# Shaping a minibinder against a YceI-like protein

The target was a lipid/polyisoprenoid-binding YceI-like domain-containing protein from Actinomycetota, and the sequence used may represent just one domain of it.

Target sequence: MATDVTPERLAGTWNFAPVHSAATFSVKYLVAPFRGELTDVQAQLEGGRLTGAVKVASIAVKDENLAAHLQGPDFFDAEQHPEIAFSSDRIEIDGDRVTLTGELTIKGVSQPVTATGTISGPTEDFMGNVRLGLSLEATIDRTAYGVSWNAPLPKGGNALGNDVTLAVELEFHKA

The binder began as this 65-residue minibinder: SEEEEEKIIETGKDLLENNNPEEIKKILEKLGYEPDTKAYYIVYYFLNYFYKEDPEKIKEILKEI

This is the structural model for those sequences.
Amino acid sequence: MATDVTPERLAGTWNFAPVHSAATFSVKYLVAPFRGELTDVQAQLEGGRLTGAVKVASIAVKDENLAAHLQGPDFFDAEQHPEIAFSSDRIEIDGDRVTLTGELTIKGVSQPVTATGTISGPTEDFMGNVRLGLSLEATIDRTAYGVSWNAPLPKGGNALGNDVTLAVELEFHKA
Amino acid sequence: SEEEEEKIIETGKDLLENNNPEEIKKILEKLGYEPDTKAYYIVYYFLNYFYKEDPEKIKEILKEI
């Protein structure tokens, strides 16, 4: 049986507020977390369905040569695959906890993904505007998407971990 | 591409000649990557990211490998 039950807190039409929204990634490099941001985030929340995209060209790390490499064919290949995209199948809310299942597309490859996190709101401000926040996290295997560059270590294994933690902060205002 | 690889190597050489913390050089040597290759300089770019974030992290990495 397909479910089309929409959590009441997500009902209706929501306008995305990009100024307060962000996406980050983290992966282990050697013994330390390597982190970056994707600064151009788009999302839509309509009828309890979440979709979104981030532009690969918006990768921000504190080394311009590394940023260029991450956009190259060994990593995200921004020229051929300019966006990382997500589309939800189901959103479940339990108190302030959220679980989303859906499909994530990186480098032209789509895989199922589960994201978990928290929801804040809906909350009404003094002007009657209703606001909603989603803070979501997922861990994925980058090699399943063809993002497989690595550097072998002398004692075996590789310098860059395969598990990438993706995190997103999204804000919406009720239409 | 061959042109992209050459640019990576050229940029990496310039950076290493002008701005190479001794600890990064030691990490590259200990990991055993061949100098003047694409892989060598991409590994350098990741290490330089850590150095710019916190130079002490580079010392920690050197101790752990």
């Amino acid at each position: 049986m397909a479910t089309d039950v929409t959590p009441e807190r997500l009902a209706g039409t929501w306008n995305f507020a990009p100024v307060h929204s962000a996406a980050t990634f983290s992966v282990k490099y050697l013994v330390a977390p390597f982190r970056g941001e994707l600064t151009d985030v788009q999302a839509q929340l309509e009828g309890g369905r979440l979709t979104g995209a981030v532009k690969v060209a918006s990768i921000a790390v504190k080394d311009e040569n590394l940023a260029a490499h991450l956009q190259g064919p060994d990593f995200f290949d921004a020229e051929q695959h300019p966006e990382i995209a997500f589309s939800s199948d189901r959103i479940e809310i339990d108190g302030d906890r959220v679980t989303l299942t859906g499909e994530l597309t990186i480098k032209g490859v789509s895989q199922p993904v589960t994201a978990t996190g928290t929801i804040s709101g809906p909350t009404e401000d003094f002007m009657g505007n209703v606001r909603l926040g989603l803070s979501l996290e997922a861990t994925i295997d980058r090699t399943a998407y063809g993002v497989s560059w690595n550097a072998p270590l002398p004692k075996g294994g590789n310098a860059l971990g395969n598990d990438v933690t993706l995190a997103v902060e999204l804000e919406f205002h009720k239409a | 591409s061959e042109e992209e690889e050459e640019k990576i190597i050229e940029t990496g050489k310039d950076l290493l000649e002008n701005n190479n913390p001794e600890e990064i050089k030691k990490i590259l040597e200990k990991l055993g990557y061949e100098p003047d290759t694409k892989a060598y300089y991409i590994v350098y770019y990741f290490l330089n990211y850590f150095y710019k974030e916190d130079p002490e992290k580079i010392k920690e990495i050197l101790k752990e490998i």

The site on the target brought together a strand region bearing Tyr29, Ala32 and Phe34, a loop with Lys62 and Asp63, and a helix with Asn65, Leu66 and His69. Further loops contributed Asp74, Phe75, Trp149 and Leu160, among others.

All structures and binding outcomes described here came from a computer model, and none was measured. A script chose the swaps, and each trial was made on, and compared with, the best design so far, called the incumbent.

## The binder's second and third helices

Trial 1 made the swap Leu31→Arg in the binder's second helix, and the predicted verdict was an impaired binder. The model could not place the starting design on the target with confidence, nor could it place this variant. A hydrophobic side chain had become a long, charged one, but there were no reliable contacts to explain why that mattered. The starting design remained the incumbent.

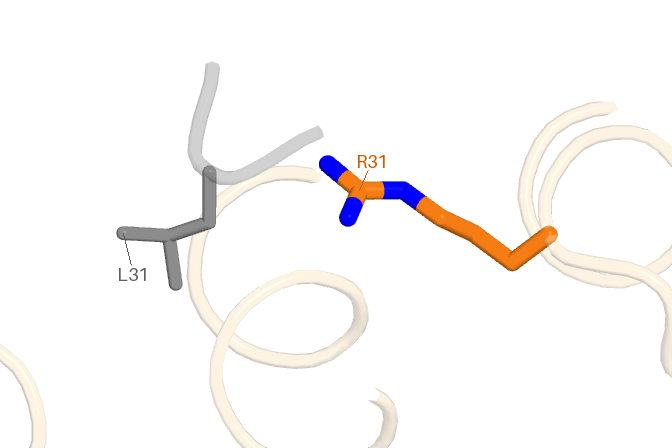
Leu31→Arg, with the old binder laid onto the new pose, the old side chain gray and the new one orange; target residues, blue in these close-ups, are too distant to appear here. Here and below, any dashes link polar atoms that lie close in one sampled model; some don't hold up in repeat predictions, and the text doesn't count them.

Trial 2 introduced Tyr49→Ser in the third helix, and predicted binding to the target was enhanced. Where the tyrosine version had no trustworthy placement, Ser49 lay against the target's Phe34 and hydrogen-bonded to the backbone of its Lys62 and Asp63. Serine holds its hydroxyl close to the main chain, which probably let the helix approach this loop more closely than a bulky ring allowed. The variant became the incumbent.

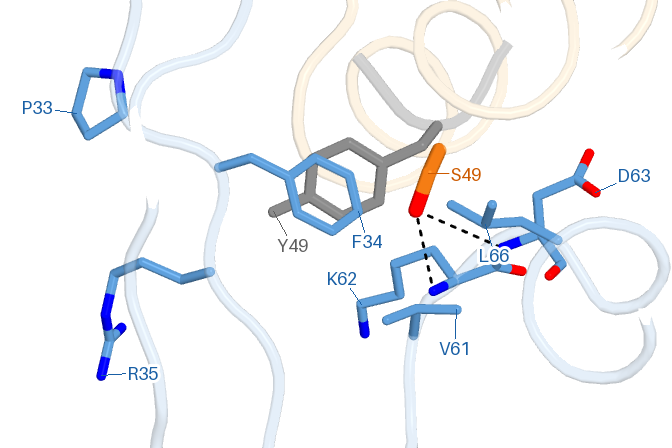
Tyr49→Ser, shown with target residues including Phe34, Lys62 and Asp63.

Trial 3 tested Val43→Ser on the same helix, and the model rated it a far better binder than the incumbent. Val43 had made a backbone hydrogen bond to the target's Tyr29, and Ser43 also hydrogen-bonded to that residue. Elsewhere, binder Tyr33 lost touch with target Leu153, binder Phe46 with target Trp149, and binder Ser49 with the backbone of target Lys62. These contacts hardly account for so large a gain, though a smaller, unbranched side chain may have eased the fit beside Tyr29. Ser43 was carried forward.

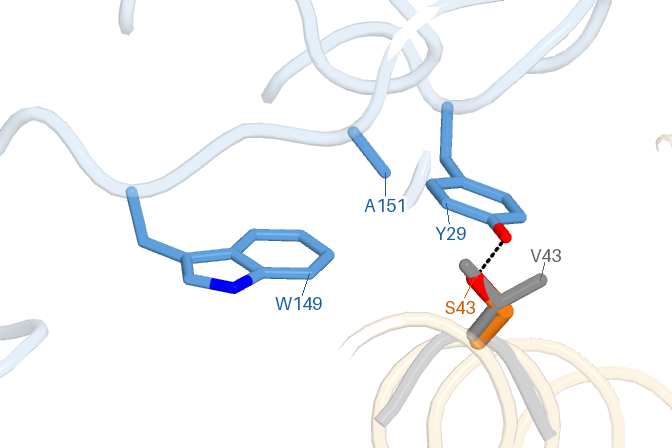
Val43→Ser, shown with the target's Tyr29, Trp149 and Ala151.

Trial 4 combined Lys38→Leu with Tyr45→Ile, both in the third helix, and with these swaps the binder was expected to bind much less strongly. Lys38 had formed a salt bridge with the target's Asp74, while Tyr45 had rested on its Asp63, Asn65 and Leu66. Afterwards the binder could no longer be placed with confidence. Leucine cannot pair with a carboxylate, and isoleucine lacks the broad face of a ring, so either change or both could have been responsible. Neither was kept.

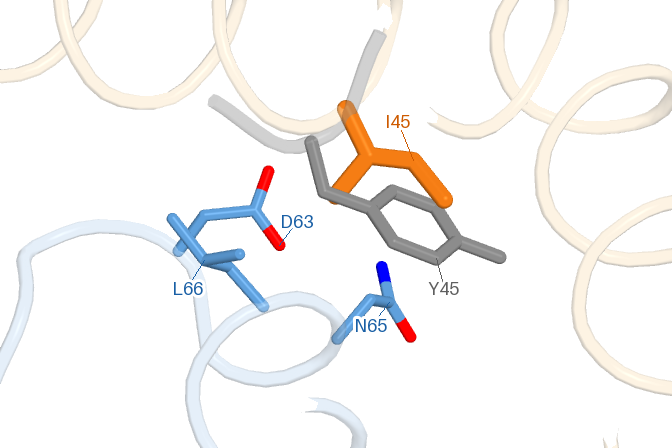
Tyr45→Ile, shown with the target's Asp63, Asn65 and Leu66.

## The hydrophobic surface around the target's Tyr29 and Phe34

Trial 5, Phe50→Gln, was flagged for a predicted loss of affinity. The binder's Phe50 had spread across the target's Tyr29, Ala32, Pro33 and Phe34, whereas glutamine reached only Phe34. Binder Phe46 regained target Trp149, and binder Ser49 engaged target Lys62 and Asp63 more fully, but this did not compensate. The likely lesson was that a polar amide makes a poor cover for such an oily surface. The incumbent stood.

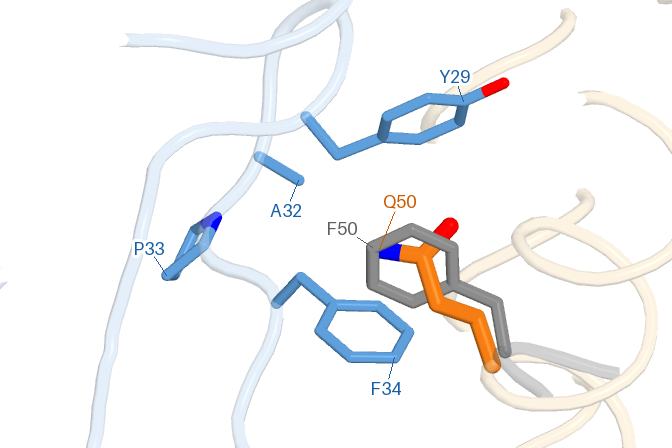
Phe50→Gln, shown with the target's Tyr29, Ala32, Pro33 and Phe34.

Trial 6 paired Ala39→Ile with Phe50→Trp, and the computed verdict was beneficial. Position 39 stayed marginal: alanine had grazed the target's Trp149 and Ala151, and isoleucine grazed Ala151 and Pro152. Trp50 covered the target's Tyr29, Ala32 and Phe34, though no longer Pro33. Binder Phe46 picked up target Trp149, and binder Ser49 gained contact with Asp63 and its hydrogen bond to the Lys62 backbone.

Meanwhile binder Ile61 left target Ala32, and binder Ser43 lost its bond to target Tyr29, suggesting that this bond was dispensable. Both swaps added hydrophobic bulk, but the gain could not be assigned to either alone. Both passed into the new incumbent.

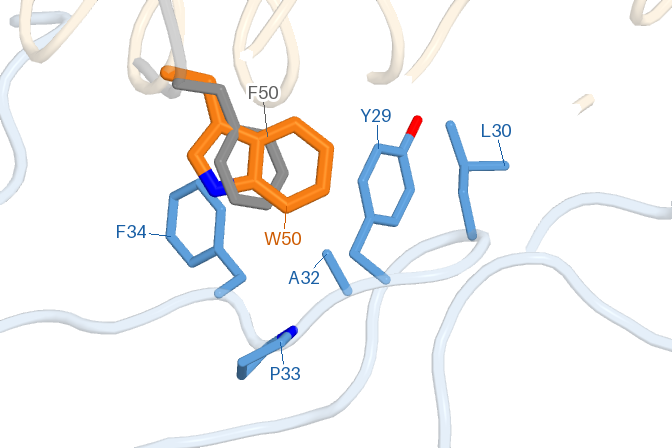
Phe50→Trp, shown with target residues including Tyr29, Ala32 and Phe34.

Trial 7 brought in Phe46→Arg and Glu53→Asp, and the prediction was a severely impaired binder. Phe46 had nestled among the target's Tyr29, Phe34, Leu66, Phe75, Trp149 and Leu160. Arginine merely brushed Tyr29, Trp149 and Ala151, while position 53 had only glancing contact with target Lys62 before and after.

The binder also shifted on the target. Its Glu4 and Ile8 came away from target Pro73 and His69, and its Tyr33 moved from Ala151 to Pro154. New contacts from binder Lys30 to the target's Lys155 backbone and from binder Trp50 to Leu66 did not rescue it. Offering a charge to a hydrophobic pocket was the more plausible cause, although the swaps were not separated. Both were discarded.

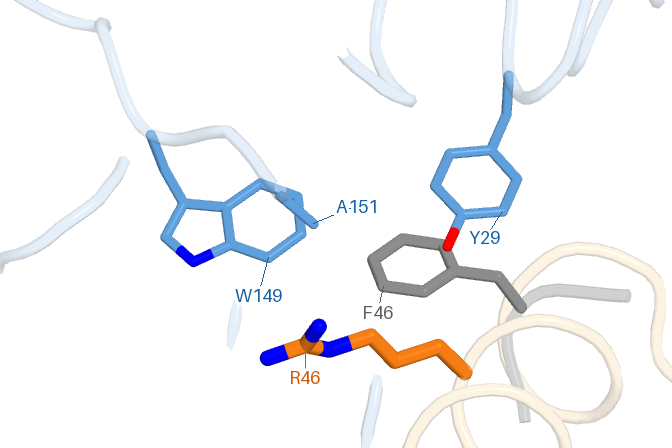
Phe46→Arg, with the old binder laid onto the new pose, shown with the target's Tyr29, Trp149 and Ala151.

Trial 8 made the swap Trp50→Leu, and modelled binding was essentially preserved. Leucine kept the target's Tyr29 and Phe34 but gave up Ala32. Binder Lys57 settled against target Ala32 and Pro33, and binder Ile61 against target Leu30, perhaps making up the difference. Set beside the glutamine result, this suggested that position 50 needed hydrophobic character more than an aromatic ring. The incumbent kept Trp50.

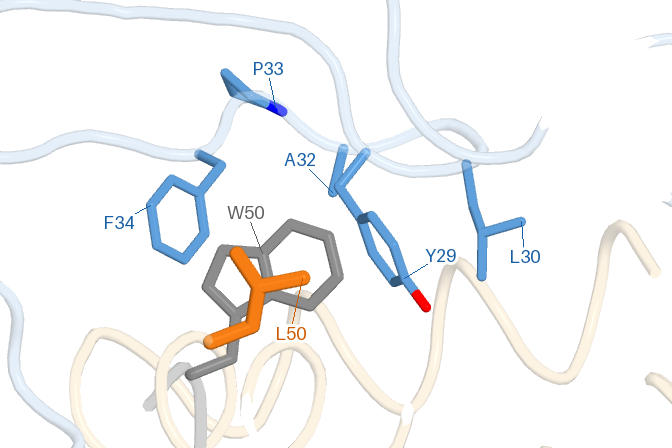
Trp50→Leu, shown with target residues including Tyr29, Ala32 and Phe34.

## The target's Asp63 loop and adjoining helix

Trial 9 tested Ser49→Tyr, which the model judged a far worse binder than the incumbent. Serine had touched the target's Phe34 and Asp63 and hydrogen-bonded to the backbone of Lys62 and Asp63. Tyrosine instead lay against Phe34 and Leu66 and bonded to the backbone of Arg35. Binder Lys52 traded target Lys62 for a salt bridge with Asp63, binder Glu53 met Lys62, and binder Trp50 reached Pro33.

Despite these new contacts, the result agreed with trial 2. The position seemed to suit a small residue able to bond directly to the loop's backbone, and Ser49 stayed.

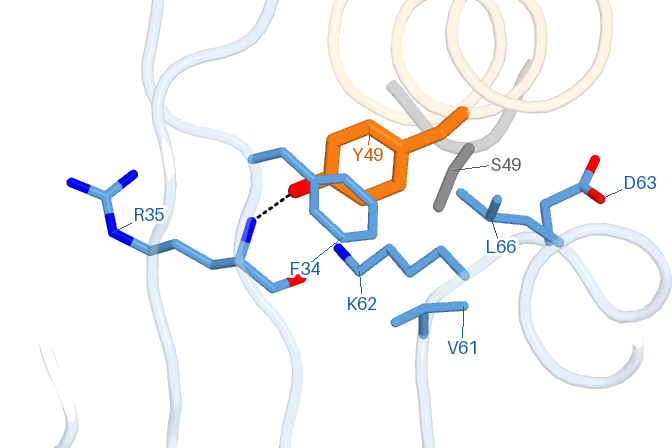
Ser49→Tyr, shown with target residues including Phe34, Arg35, Lys62, Asp63 and Leu66.

Trial 10 introduced Tyr45→Phe, with which the binder was expected to bind about as strongly as before. Without its hydroxyl, the ring lost contact with the target's Asp63 but still rested on Asn65 and Leu66. The hydroxyl therefore appeared to contribute little. Whether the ring itself was required remained open, since isoleucine had been tried only alongside another swap. Tyr45 was retained.

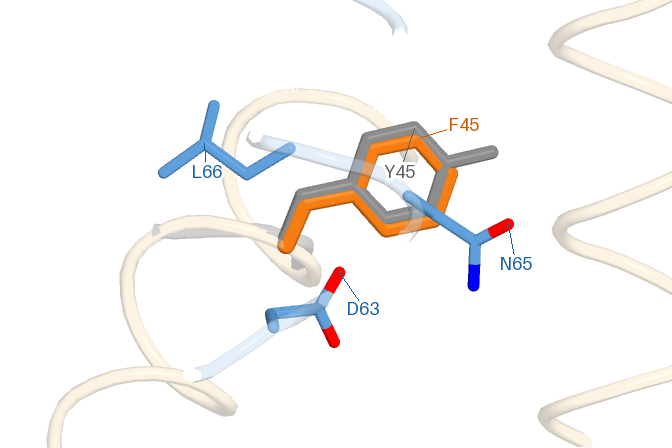
Tyr45→Phe, shown with the target's Asp63, Asn65 and Leu66.

Trial 11, Asn48→Arg, registered as making little difference to predicted affinity. Asparagine had hydrogen-bonded to the target's Asp63, and arginine lay against that residue and formed salt bridges with it and with Glu64. Binder Lys52 also paired with both acids, and binder Trp50 bonded to the backbone of target Pro33. However, binder Glu4 lost target Pro73, and binder Leu47 lost target Tyr29. Surface salt bridges often gain little because water already satisfies the charges, which may have applied here. The swap was not adopted.

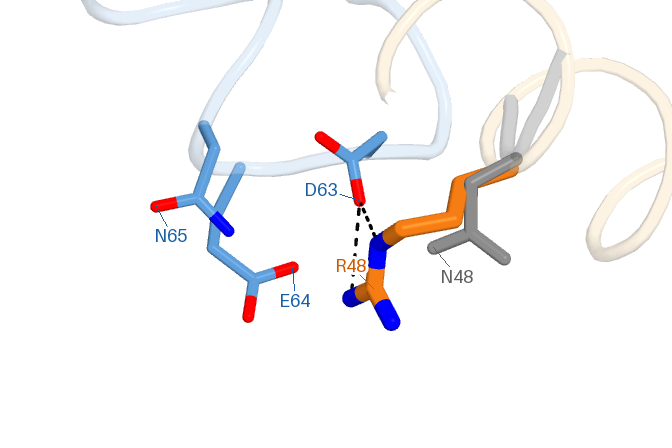
Asn48→Arg, shown with the target's Asp63, Glu64 and Asn65.

## The binder's first helix and its neighbours on the third

Trial 12 combined Thr11→Ile in the first helix with Tyr45→Phe, and the computed effect was inconsequential. Threonine had only skimmed the target's Asn65, whereas isoleucine sat against it. Phe45 this time kept Asp63 as well as Asn65 and Leu66. Binder Ile61 reached target Val31, while binder Glu4 came near the like-charged target Asp74. Since Phe45 alone had been neutral, Ile11 apparently added little, perhaps because polar Asn65 offers scant reward for hydrophobic contact. The incumbent was unchanged.

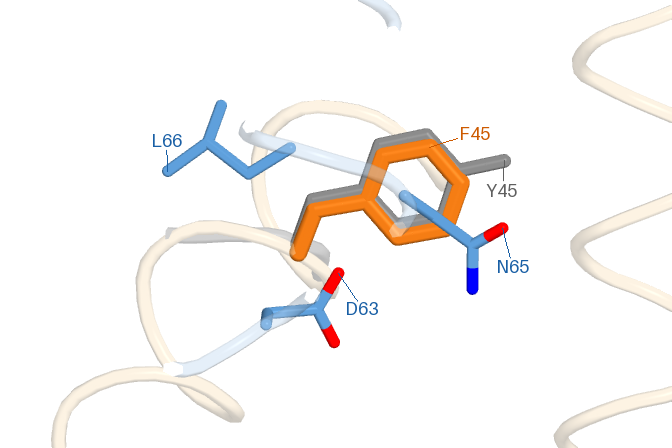
Tyr45→Phe in the variant that also carries Thr11→Ile, shown with the target's Asp63, Asn65 and Leu66.

Trial 13 made the swap Glu2→Lys near the start of the first helix, and the model returned an equivalent binder. Neither side chain held any lasting contact with the target. A charge reversal away from the interface presumably had little to act on, and Glu2 remained.

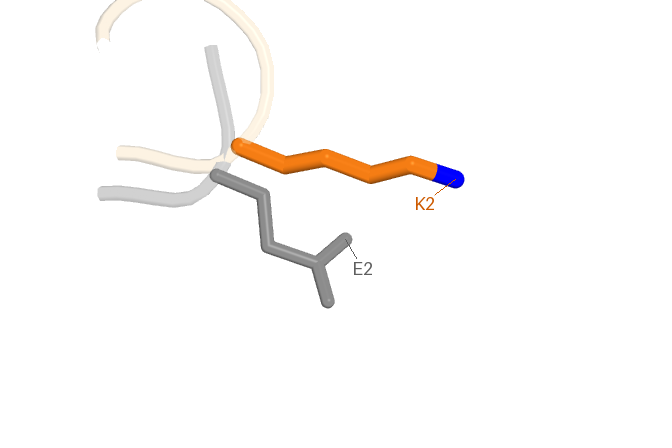
Glu2→Lys, with no target residue near enough to be drawn.

Trial 14 introduced Ile42→Val in the third helix, and predicted binding was much the same. Both side chains fitted against the target's His69 and Trp149. Valine is one carbon smaller but similarly branched and hydrophobic, which was apparently enough to serve these rings. The incumbent kept Ile42.

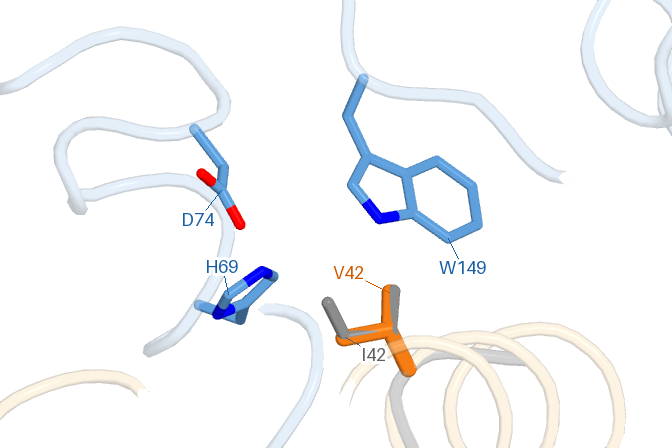
Ile42→Val, shown with the target's His69, Asp74 and Trp149.

Trial 15 tested Leu15→Tyr in the first helix, and it was modelled as about as good a binder as the incumbent. Leucine had rested on the target's Asn65, while tyrosine made only faint contact with Asp63 and Asn65. Binder Tyr45 gained target His69, but binder Glu4 lost Pro73, and binder Ser49 lost its Lys62 backbone bond and its packing against Asp63. This edge of the interface seemed tolerant, and those particular Ser49 contacts were apparently not vital. Leu15 stayed.

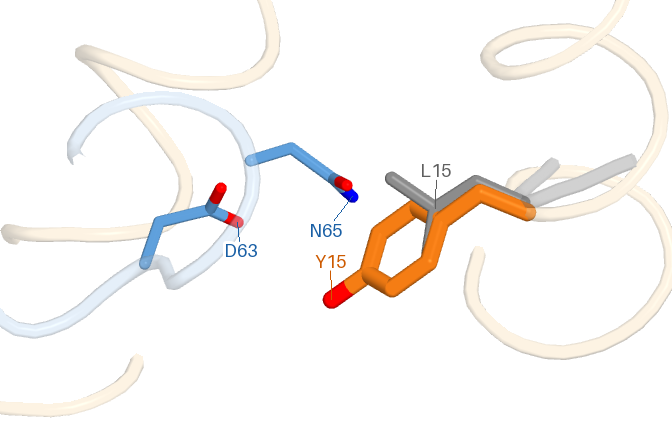
Leu15→Tyr, shown with the target's Asp63 and Asn65.

## The flanks of the third helix

Trial 16 paired Leu47→Glu with Lys52→Gln, and with these swaps the binder was expected to bind far more weakly. Leu47 had leaned on the target's Tyr29, and Lys52 had lain along its Lys62. The variant could not be docked with confidence. An acid beside the hydrophobic centre could have been costly, as could removing a positive charge near the target's Asp63 and Glu64, but the trial could not distinguish these explanations. Neither swap was carried forward.

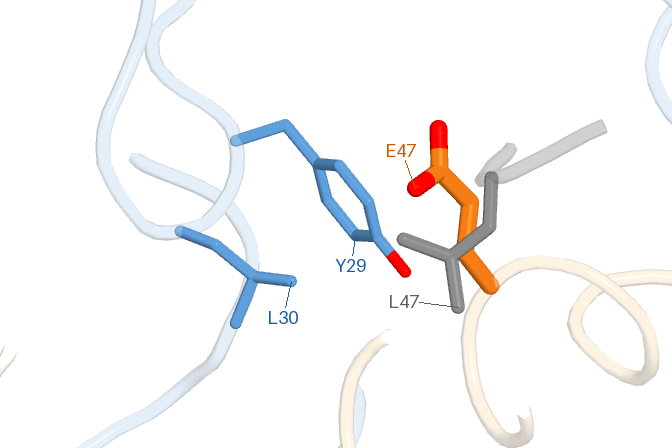
Leu47→Glu, shown with the target's Tyr29 and Leu30.

## The whole interface

The best design overall came from trial 6 and carried Ala39→Ile, Val43→Ser, Tyr49→Ser and Phe50→Trp. It was predicted to bind far better than the starting design, and its interface was modelled with confidence.

Final sequence: SEEEEEKIIETGKDLLENNNPEEIKKILEKLGYEPDTKIYYISYYFLNSWYKEDPEKIKEILKEI

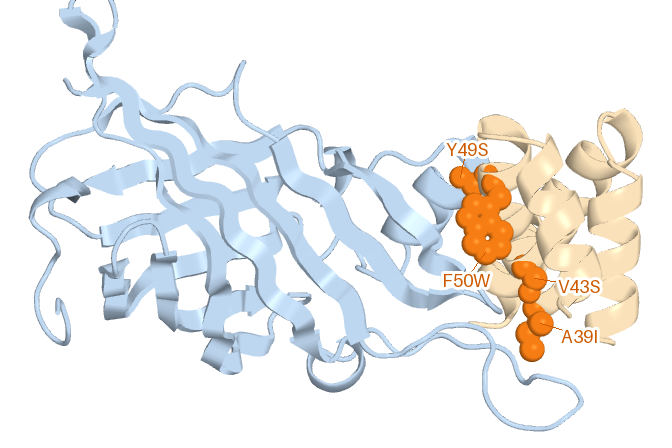
The final complex, with the target pale blue, the binder pale orange and the side chains that differ from the start as orange spheres.

The predictions favored a binder whose third helix carried the interface. At its centre, Phe46 filled the hydrophobic pocket bounded by the target's Tyr29, Phe34, Leu66, Phe75, Trp149 and Leu160. Binder position 50 wanted a sizeable hydrophobic side chain over Tyr29 and Phe34, with tryptophan and leucine about equal. Small serines were favored at position 49, against the backbone of the target's Lys62 and Asp63, and at position 43, beside its Tyr29.

Around that centre, the model accepted isoleucine or valine at binder position 42, tyrosine or phenylalanine at 45, and asparagine or arginine at 48. Binder Lys38, paired with target Asp74, looked worth keeping, as did Leu47 and Lys52, although each was changed only in combination. The swaps tried in the first helix brought no benefit.

The predictions argued against tyrosine at binder position 49, valine at 43 and glutamine at 50 and, on the less direct evidence of paired swaps, against charged side chains at 46 or 47. Above all, they favored covering the target's hydrophobic surface while leaving room for the helix to sit close.